Scientist: The target is a GNAT family acetyltransferase from Fusobacterium: MDIKLRKMEERDIPTIYQYIHKKYVKKYYEKEEEKQWQAHRNWYCFVLNSNSYFFYIIEREQEFIGTVRYELEEEKAIVSIYIREEYRNQGYAKLALLESISCLLKEVEVEGIFAHILQENECSQQVFLHCGFQKYKKEVYWKEIKVREDRNG

The starting nanobody is: QVQLQESGGGLVQAGGSLRLSCTTSGFTSSPRSLSWFRQAPGEEREFVGAIRTFLGRTYYADSVKGRFTISRDNAKNTFYLQMNSLKTEDTAVYYCAARRYRFRNPGSLSSYTYWGQGTQVTVSS

Backbone model:
Amino acid sequence: MDIKLRKMEERDIPTIYQYIHKKYVKKYYEKEEEKQWQAHRNWYCFVLNSNSYFFYIIEREQEFIGTVRYELEEEKAIVSIYIREEYRNQGYAKLALLESISCLLKEVEVEGIFAHILQENECSQQVFLHCGFQKYKKEVYWKEIKVREDRNG
Amino acid sequence: QVQLQESGGGLVQAGGSLRLSCTTSGFTSSPRSLSWFRQAPGEEREFVGAIRTFLGRTYYADSVKGRFTISRDNAKNTFYLQMNSLKTEDTAVYYCAARRYRFRNPGSLSSYTYWGQGTQVTVSS
């Protein structure tokens, strides 16, 4: 499997907008489009400058295929993953999720990772189950991260 | 509202000692590490040392190792920087800082969310 993860940069913001946030643009809503673009850009610039977020770009042969985002909350992280439609169901999500967990844990300690997955999104549920997550409650999955105490116990 | 307040700064002769205090308040849960940084005029803010609040492990910059000691008084929500064998190059504004998250690199400025106002330490020859 030939994917690469890298940290998001400012140059990725338009690409993320194109694939994730811009779905139903109509020409007669051009003013609304500019406001949506500015809100998107402002949010991701905030993310880039915040130590509460880790945001990875998933690439295959230098092509953007998706993203993995972690939001830190106390001792936990909340993960969101996006894969472009034409690359789904080919094992990329599982690989990206596992690799991004490794990348995250090199920089920060967390007790576990939560994922919010809609009840109707069975494909995503299976990906997370295969990555060692378990259902915690309705639409919430949890992966415990074993943290060793400093005293060699 | 999280607050960090330094105190104990002042003027001291080279070779002398000084103890800084950092009082913490407003945390909903105990911070995982507390750190001291310092900044001399015209210079970048630099790491001095840190304490992890569980088990009390400490970490120090090479320039102060063996001369500075960090300790904590949980009852007073205060941690200290004991500075011994002070040199003129230790002259700086000293800041305490705390992390929201358990980042691994204690010297990474961007990983610290909360900062105190600073206390001046001046070491005269």

Colleague: All structures and outcomes here come from computed predictions rather than measurements.

Scientist: Numbering each chain sequentially, what happens when the binder's Phe103, in CDR3, is changed to Met?

Colleague: It gives a large predicted loss. In the parent, the phenyl ring rests against the target's Asn51, Phe54 and Val108, whereas the mutant cannot be placed reliably on the target. Methionine is hydrophobic too, so this patch probably needs the breadth and rigidity of a ring as well.

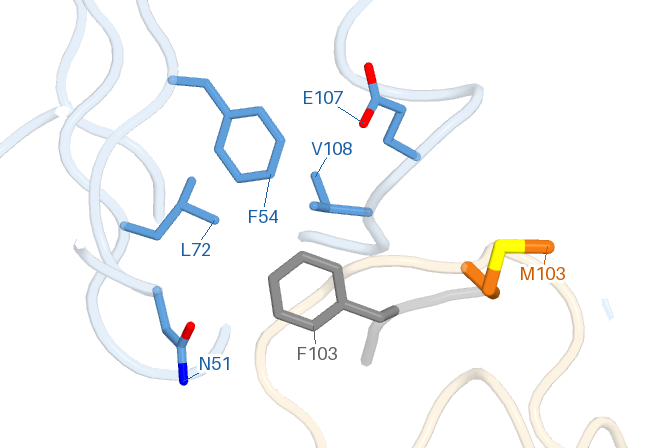
Phe103 to Met near target Asn51, Phe54 and Val108, with the old side chain gray, the new one orange and target residues blue. The close-ups each come from a single predicted structure, whose polar contacts are dashed; the description keeps to bonds found in a majority of the models.

Scientist: What about Arg102 to Ile together with Phe103 to Thr?

Colleague: The pair is predicted to impair binding severely. Arg102 forms salt bridges with the target's Glu75 and Glu109, which isoleucine cannot do, and threonine offers much less packing surface than phenylalanine. No dependable complex emerges, and either CDR3 change could be responsible.

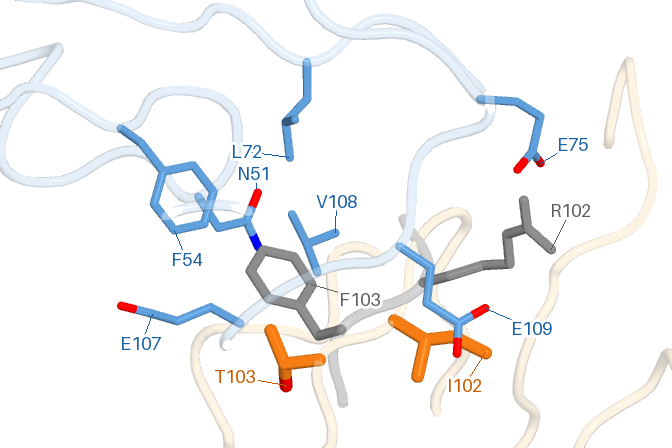
Arg102 to Ile and Phe103 to Thr, overlaid on the parent's pose near target Phe54, Glu75 and Glu109.

Scientist: How does the neighboring Tyr101 to His fare?

Colleague: Predicted binding falls sharply. Tyr101 hydrogen-bonds to target Ser52 and lies against both Ser52 and Leu72. Histidine is smaller and more polar, and may not reach the same partners, though the mutant's position is too uncertain to tell.

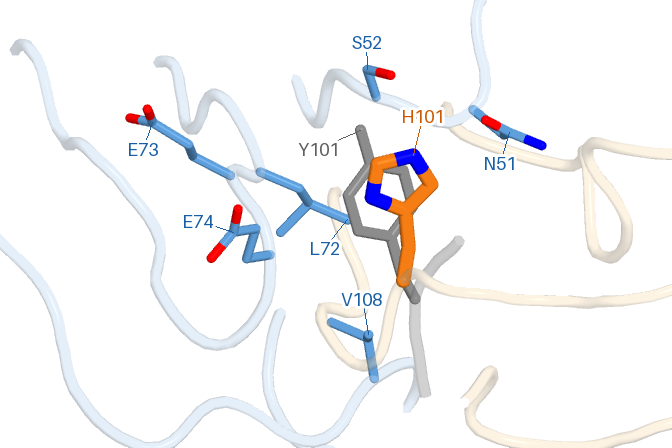
Tyr101 to His, overlaid on the parent's pose beside target Ser52 and Leu72.

Scientist: In CDR1, what does Arg32 to Tyr do?

Colleague: It brings a large predicted loss, with no trustworthy binding geometry. The arginine pairs with Glu75 in a target loop. Tyrosine can donate a hydrogen bond but has no positive charge, which suggests that charge matters here.

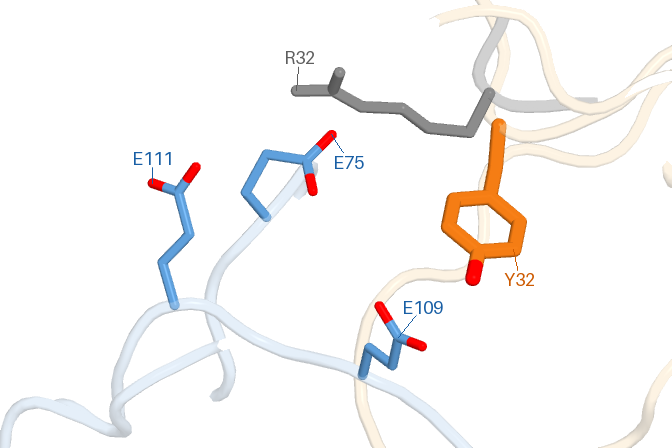
Arg32 to Tyr, overlaid on the parent's pose near target Glu75, Glu109 and Glu111.

Scientist: And Ser111 to Ile, in CDR3?

Colleague: That is predicted to impair binding greatly. Ser111 hydrogen-bonds to target Asn51 through its backbone, a bond isoleucine could in principle keep. A branched side chain might distort the loop, but without a reliable model of the mutant that remains a guess.

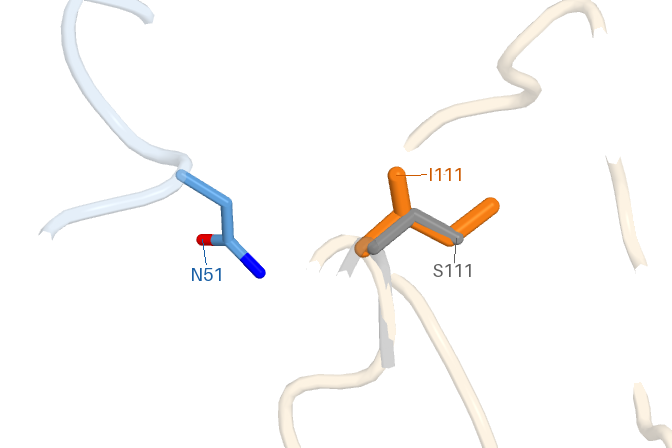
Ser111 to Ile, overlaid on the parent's pose beside target Asn51.

Scientist: Suppose Arg52 to Lys in CDR2 is combined with Thr113 to Ile in CDR3.

Colleague: The predicted loss is large, and the binding arrangement becomes uncertain. The binder's Arg52 makes salt bridges to target Glu109 and Asp150, while Thr113 only grazes target Asn51. Lysine keeps the charge but lacks the broad guanidinium group suited to bridging two carboxylates, and isoleucine removes a hydroxyl. Their effects cannot be separated.

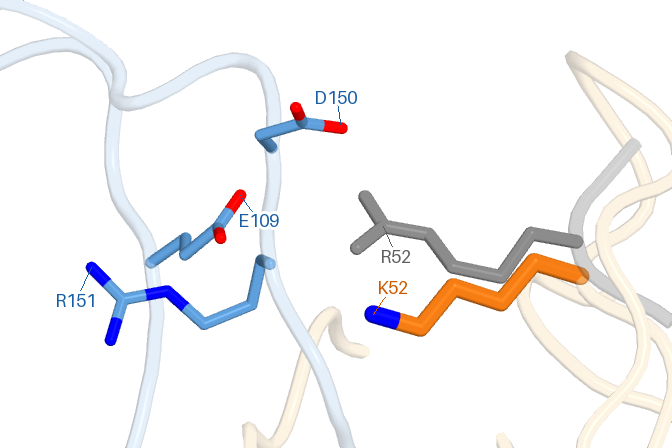
Arg52 to Lys with target Glu109, Asp150 and Arg151.

Scientist: What comes of Arg102 to Tyr by itself?

Colleague: A steep predicted loss, with no convincing placement. Besides pairing with target Glu75 and Glu109, Arg102 lies along Glu109 and shares a backbone hydrogen bond with it. Since this change stands alone, it supports the idea that these acidic loops favor a positive side chain here.

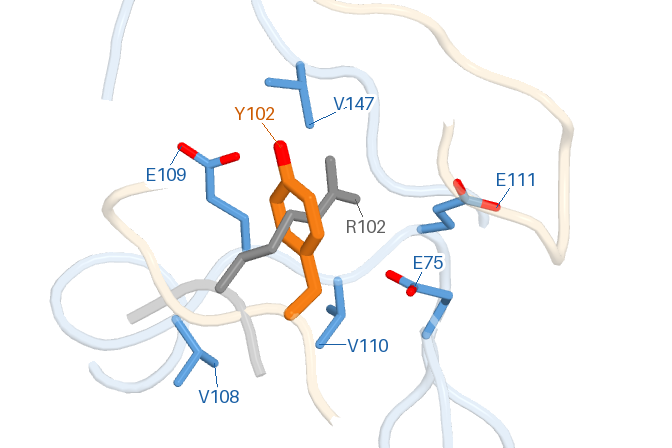
Arg102 to Tyr among target Glu75, Glu109 and Glu111.

Scientist: How about Tyr112 to Phe, further along CDR3?

Colleague: Binding is predicted to suffer badly. Tyr112 makes only glancing contact with target Asn51, so the contacts don't explain this. Its hydroxyl might support the nanobody's own loop structure, but the mutant gives no dependable complex to inspect.

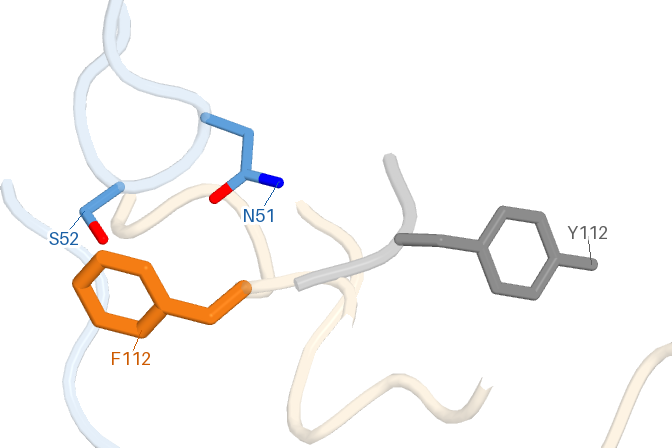
Tyr112 to Phe, overlaid on the parent's pose near target Asn51 and Ser52.

Scientist: What happens with Tyr101 to Phe plus Thr113 to Ile?

Colleague: This mutant shows a large predicted loss and has no well-defined position on the target. Phenylalanine retains the ring that meets target Ser52 and Leu72, but lacks the hydroxyl that probably bonds to Ser52. However, Thr113 to Ile, near target Asn51, also appears in the earlier losing pair, so the tyrosine hydroxyl cannot take sole blame.

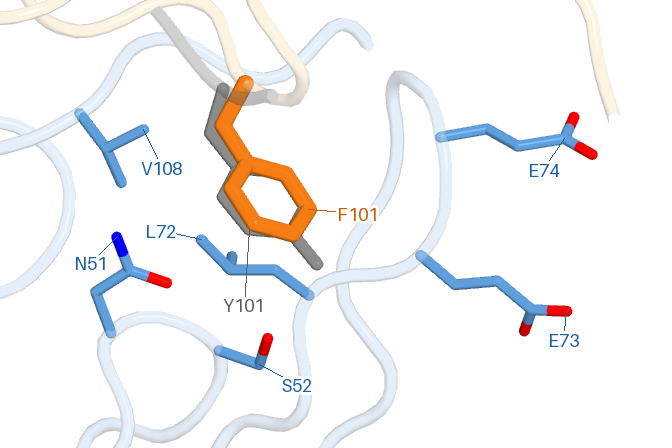
Tyr101 to Phe beside target Ser52 and Leu72.

Scientist: And Ser33 to Thr, in CDR1?

Colleague: It is a predicted gain, and this mutant becomes the parent. Neither residue contacts the target consistently, and elsewhere the binder's Leu55 loses its packing against target Asp150. Those contacts don't explain the gain. The added methyl might help shape the loop carrying Arg32.

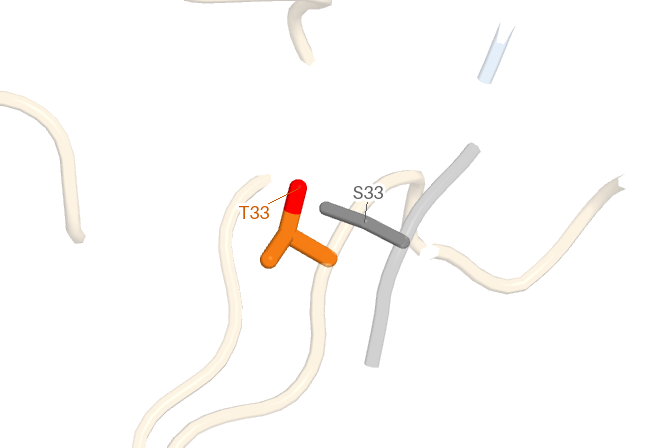
Ser33 to Thr, with no target residue close enough to be drawn.

Scientist: On that parent, what does Arg100 to Thr do in CDR3?

Colleague: It is predicted to impair binding heavily, leaving no reliable complex. Arg100 only brushes target Ser52, too little to account for the result. A short, branched residue might alter the path of the contact-rich stretch that follows it.

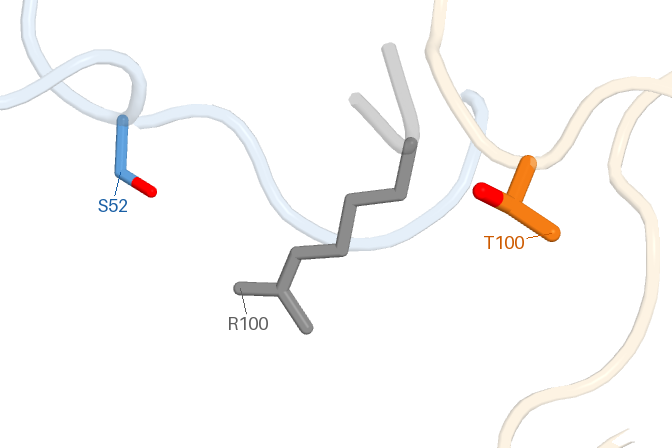
Arg100 to Thr beside target Ser52.

Scientist: What about Phe103 to Asn with Arg104 to Glu?

Colleague: Together they cause a large predicted loss. In the parent, Arg104 hydrogen-bonds to the backbones of target Leu105 and Glu107 at a helix end, packs against Lys106, Glu107 and Glu109, and forms a salt bridge with Glu109. Glutamate would probably be repelled there, while asparagine gives up the ring at 103. The mutant cannot be placed with confidence, and neither change is isolated.

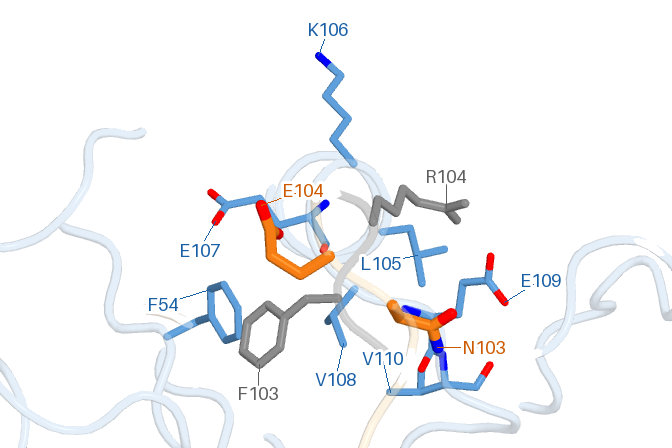
Phe103 to Asn and Arg104 to Glu, overlaid on the parent's pose near target Phe54, Leu105, Glu107 and Glu109.

Scientist: How does Phe103 to Arg compare with the parent?

Colleague: Its predicted binding is far weaker, with no credible docked arrangement. Although acidic residues lie nearby, position 103 faces the target's hydrophobic Phe54 and Val108, where burying a charge is likely to be costly.

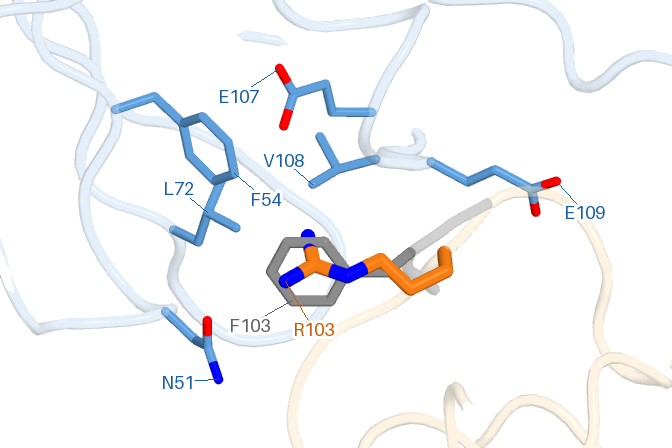
Phe103 to Arg near target Asn51, Phe54, Leu72 and Val108.

Scientist: In CDR2, what follows from Leu55 to Ser?

Colleague: The change is predicted to improve binding, and it joins Thr33 in the parent. The leucine only skims target Glu149 and Asp150, and serine makes no lasting contact. A small polar residue may suit these acidic surroundings better than a poorly packed hydrophobic one, though no new bond explains the gain.

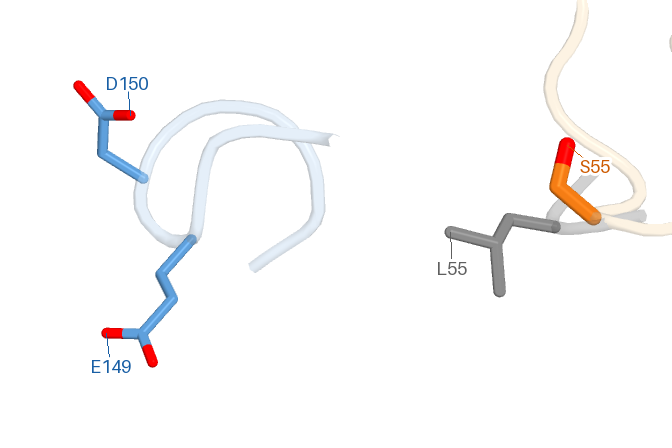
Leu55 to Ser near target Glu149 and Asp150.

Scientist: And Phe103 to Tyr?

Colleague: A predicted loss, though milder than with the other replacements here. Tyrosine still packs against target Asn51 and Phe54, trades Val108 for Leu72, and hydrogen-bonds to the Asn51 backbone. The binder's Tyr101 gains contact with Asn51, but Ser110 loses its backbone bond to it. The ring seems to preserve much of the fit, while accommodating the hydroxyl may cost more than its new bond returns.

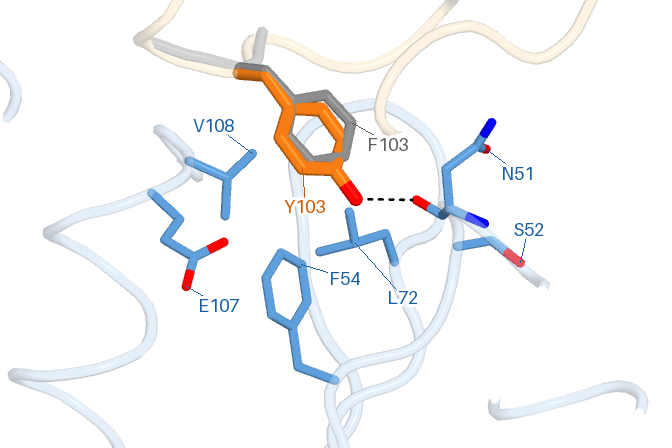
Phe103 to Tyr among target Asn51, Phe54, Leu72 and Val108.

Scientist: What about the binder's own Phe54 to Arg in CDR2, with Arg99 to Ala in CDR3?

Colleague: That gives a predicted gain, and both changes are carried forward. Neither old residue has a consistent target contact, nor does Ala99. Arg54, however, forms a salt bridge with target Glu75, and the binder's Arg100 gains a hydrogen bond to target Ser52. The new charge pair is a plausible contributor, but no mutant separates it from the change at 99.

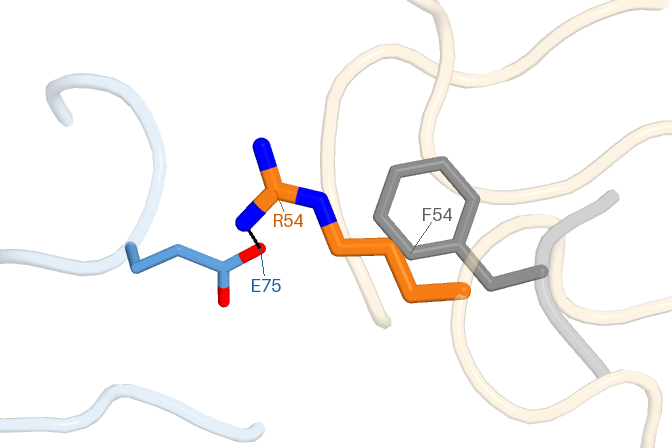
The binder's Phe54 to Arg beside target Glu75.

Scientist: How does Tyr101 to Ile turn out?

Colleague: It is predicted to impair binding severely. Isoleucine still touches target Ser52 and Leu72 but loses the hydrogen bond to Ser52. The binder's Arg100 also loses its bond to Ser52, and Phe103 loses the Leu72 contact it has in this parent. Hydrophobic packing alone seems insufficient, and tyrosine may also help position its neighbors.

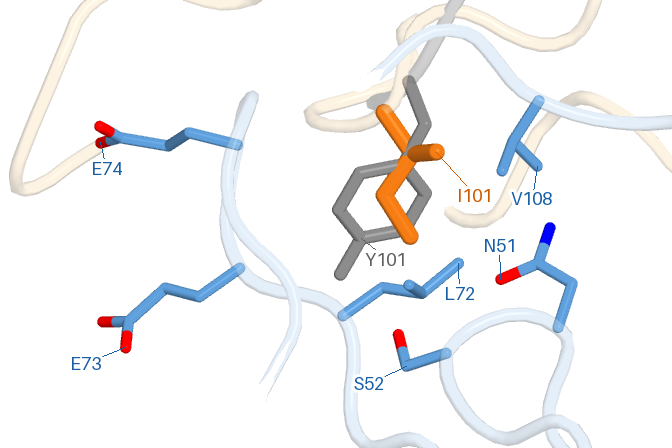
Tyr101 to Ile beside target Ser52 and Leu72.

Scientist: What does Ser111 to Phe do?

Colleague: The result is a predicted loss. The backbone hydrogen bond to target Asn51 survives, so the contacts offer no clear cause. Both isoleucine and phenylalanine fall behind serine, suggesting a preference for a small polar residue.

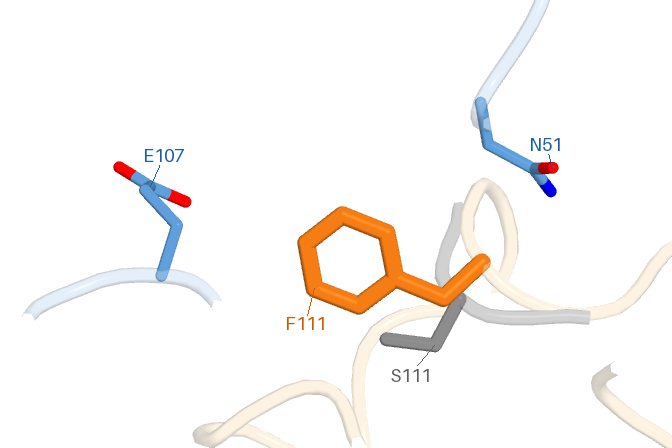
Ser111 to Phe near target Asn51 and Glu107.

Scientist: Which design is best overall?

Colleague: The one combining Ser33 to Thr, Phe54 to Arg, Leu55 to Ser and Arg99 to Ala. It shows a large predicted gain over the start, and its interface is modelled with confidence.

Its sequence is: QVQLQESGGGLVQAGGSLRLSCTTSGFTSSPRTLSWFRQAPGEEREFVGAIRTRSGRTYYADSVKGRFTISRDNAKNTFYLQMNSLKTEDTAVYYCAAARYRFRNPGSLSSYTYWGQGTQVTVSS

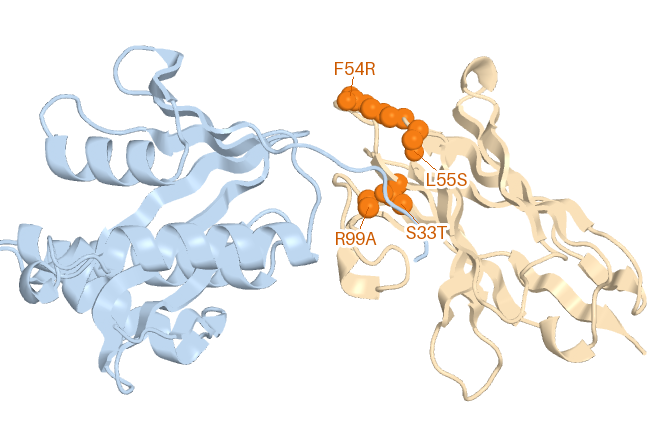
The whole final complex, with the target pale blue, the binder pale orange and side chains that differ from the start as orange spheres.

Scientist: So what does this target want from a binder?

Colleague: The predictions favor an aromatic center in CDR3 flanked by arginines. Phe103 covers the target's Asn51, Phe54, Leu72 and Val108, while Tyr101 combines packing with a hydrogen bond to target Ser52. Arg32, Arg54 and Arg102 converge on target Glu75. Arg102 and Arg104 pair with target Glu109, and both also bond to the target's backbone.

Polar contacts complete the site, with Arg100 bonding to target Ser52, and Thr113 and the backbones of Ser110 and Ser111 bonding to target Asn51. Away from these contacts, the predictions prefer threonine at binder position 33 and serine at 55.

They disfavor replacing either central aromatic residue, even with a similar one, removing the charge at 32 or 102, and putting hydrophobic bulk at 111. They also favor keeping Arg100 and Tyr112, which show that a residue with little target contact is not necessarily free to change.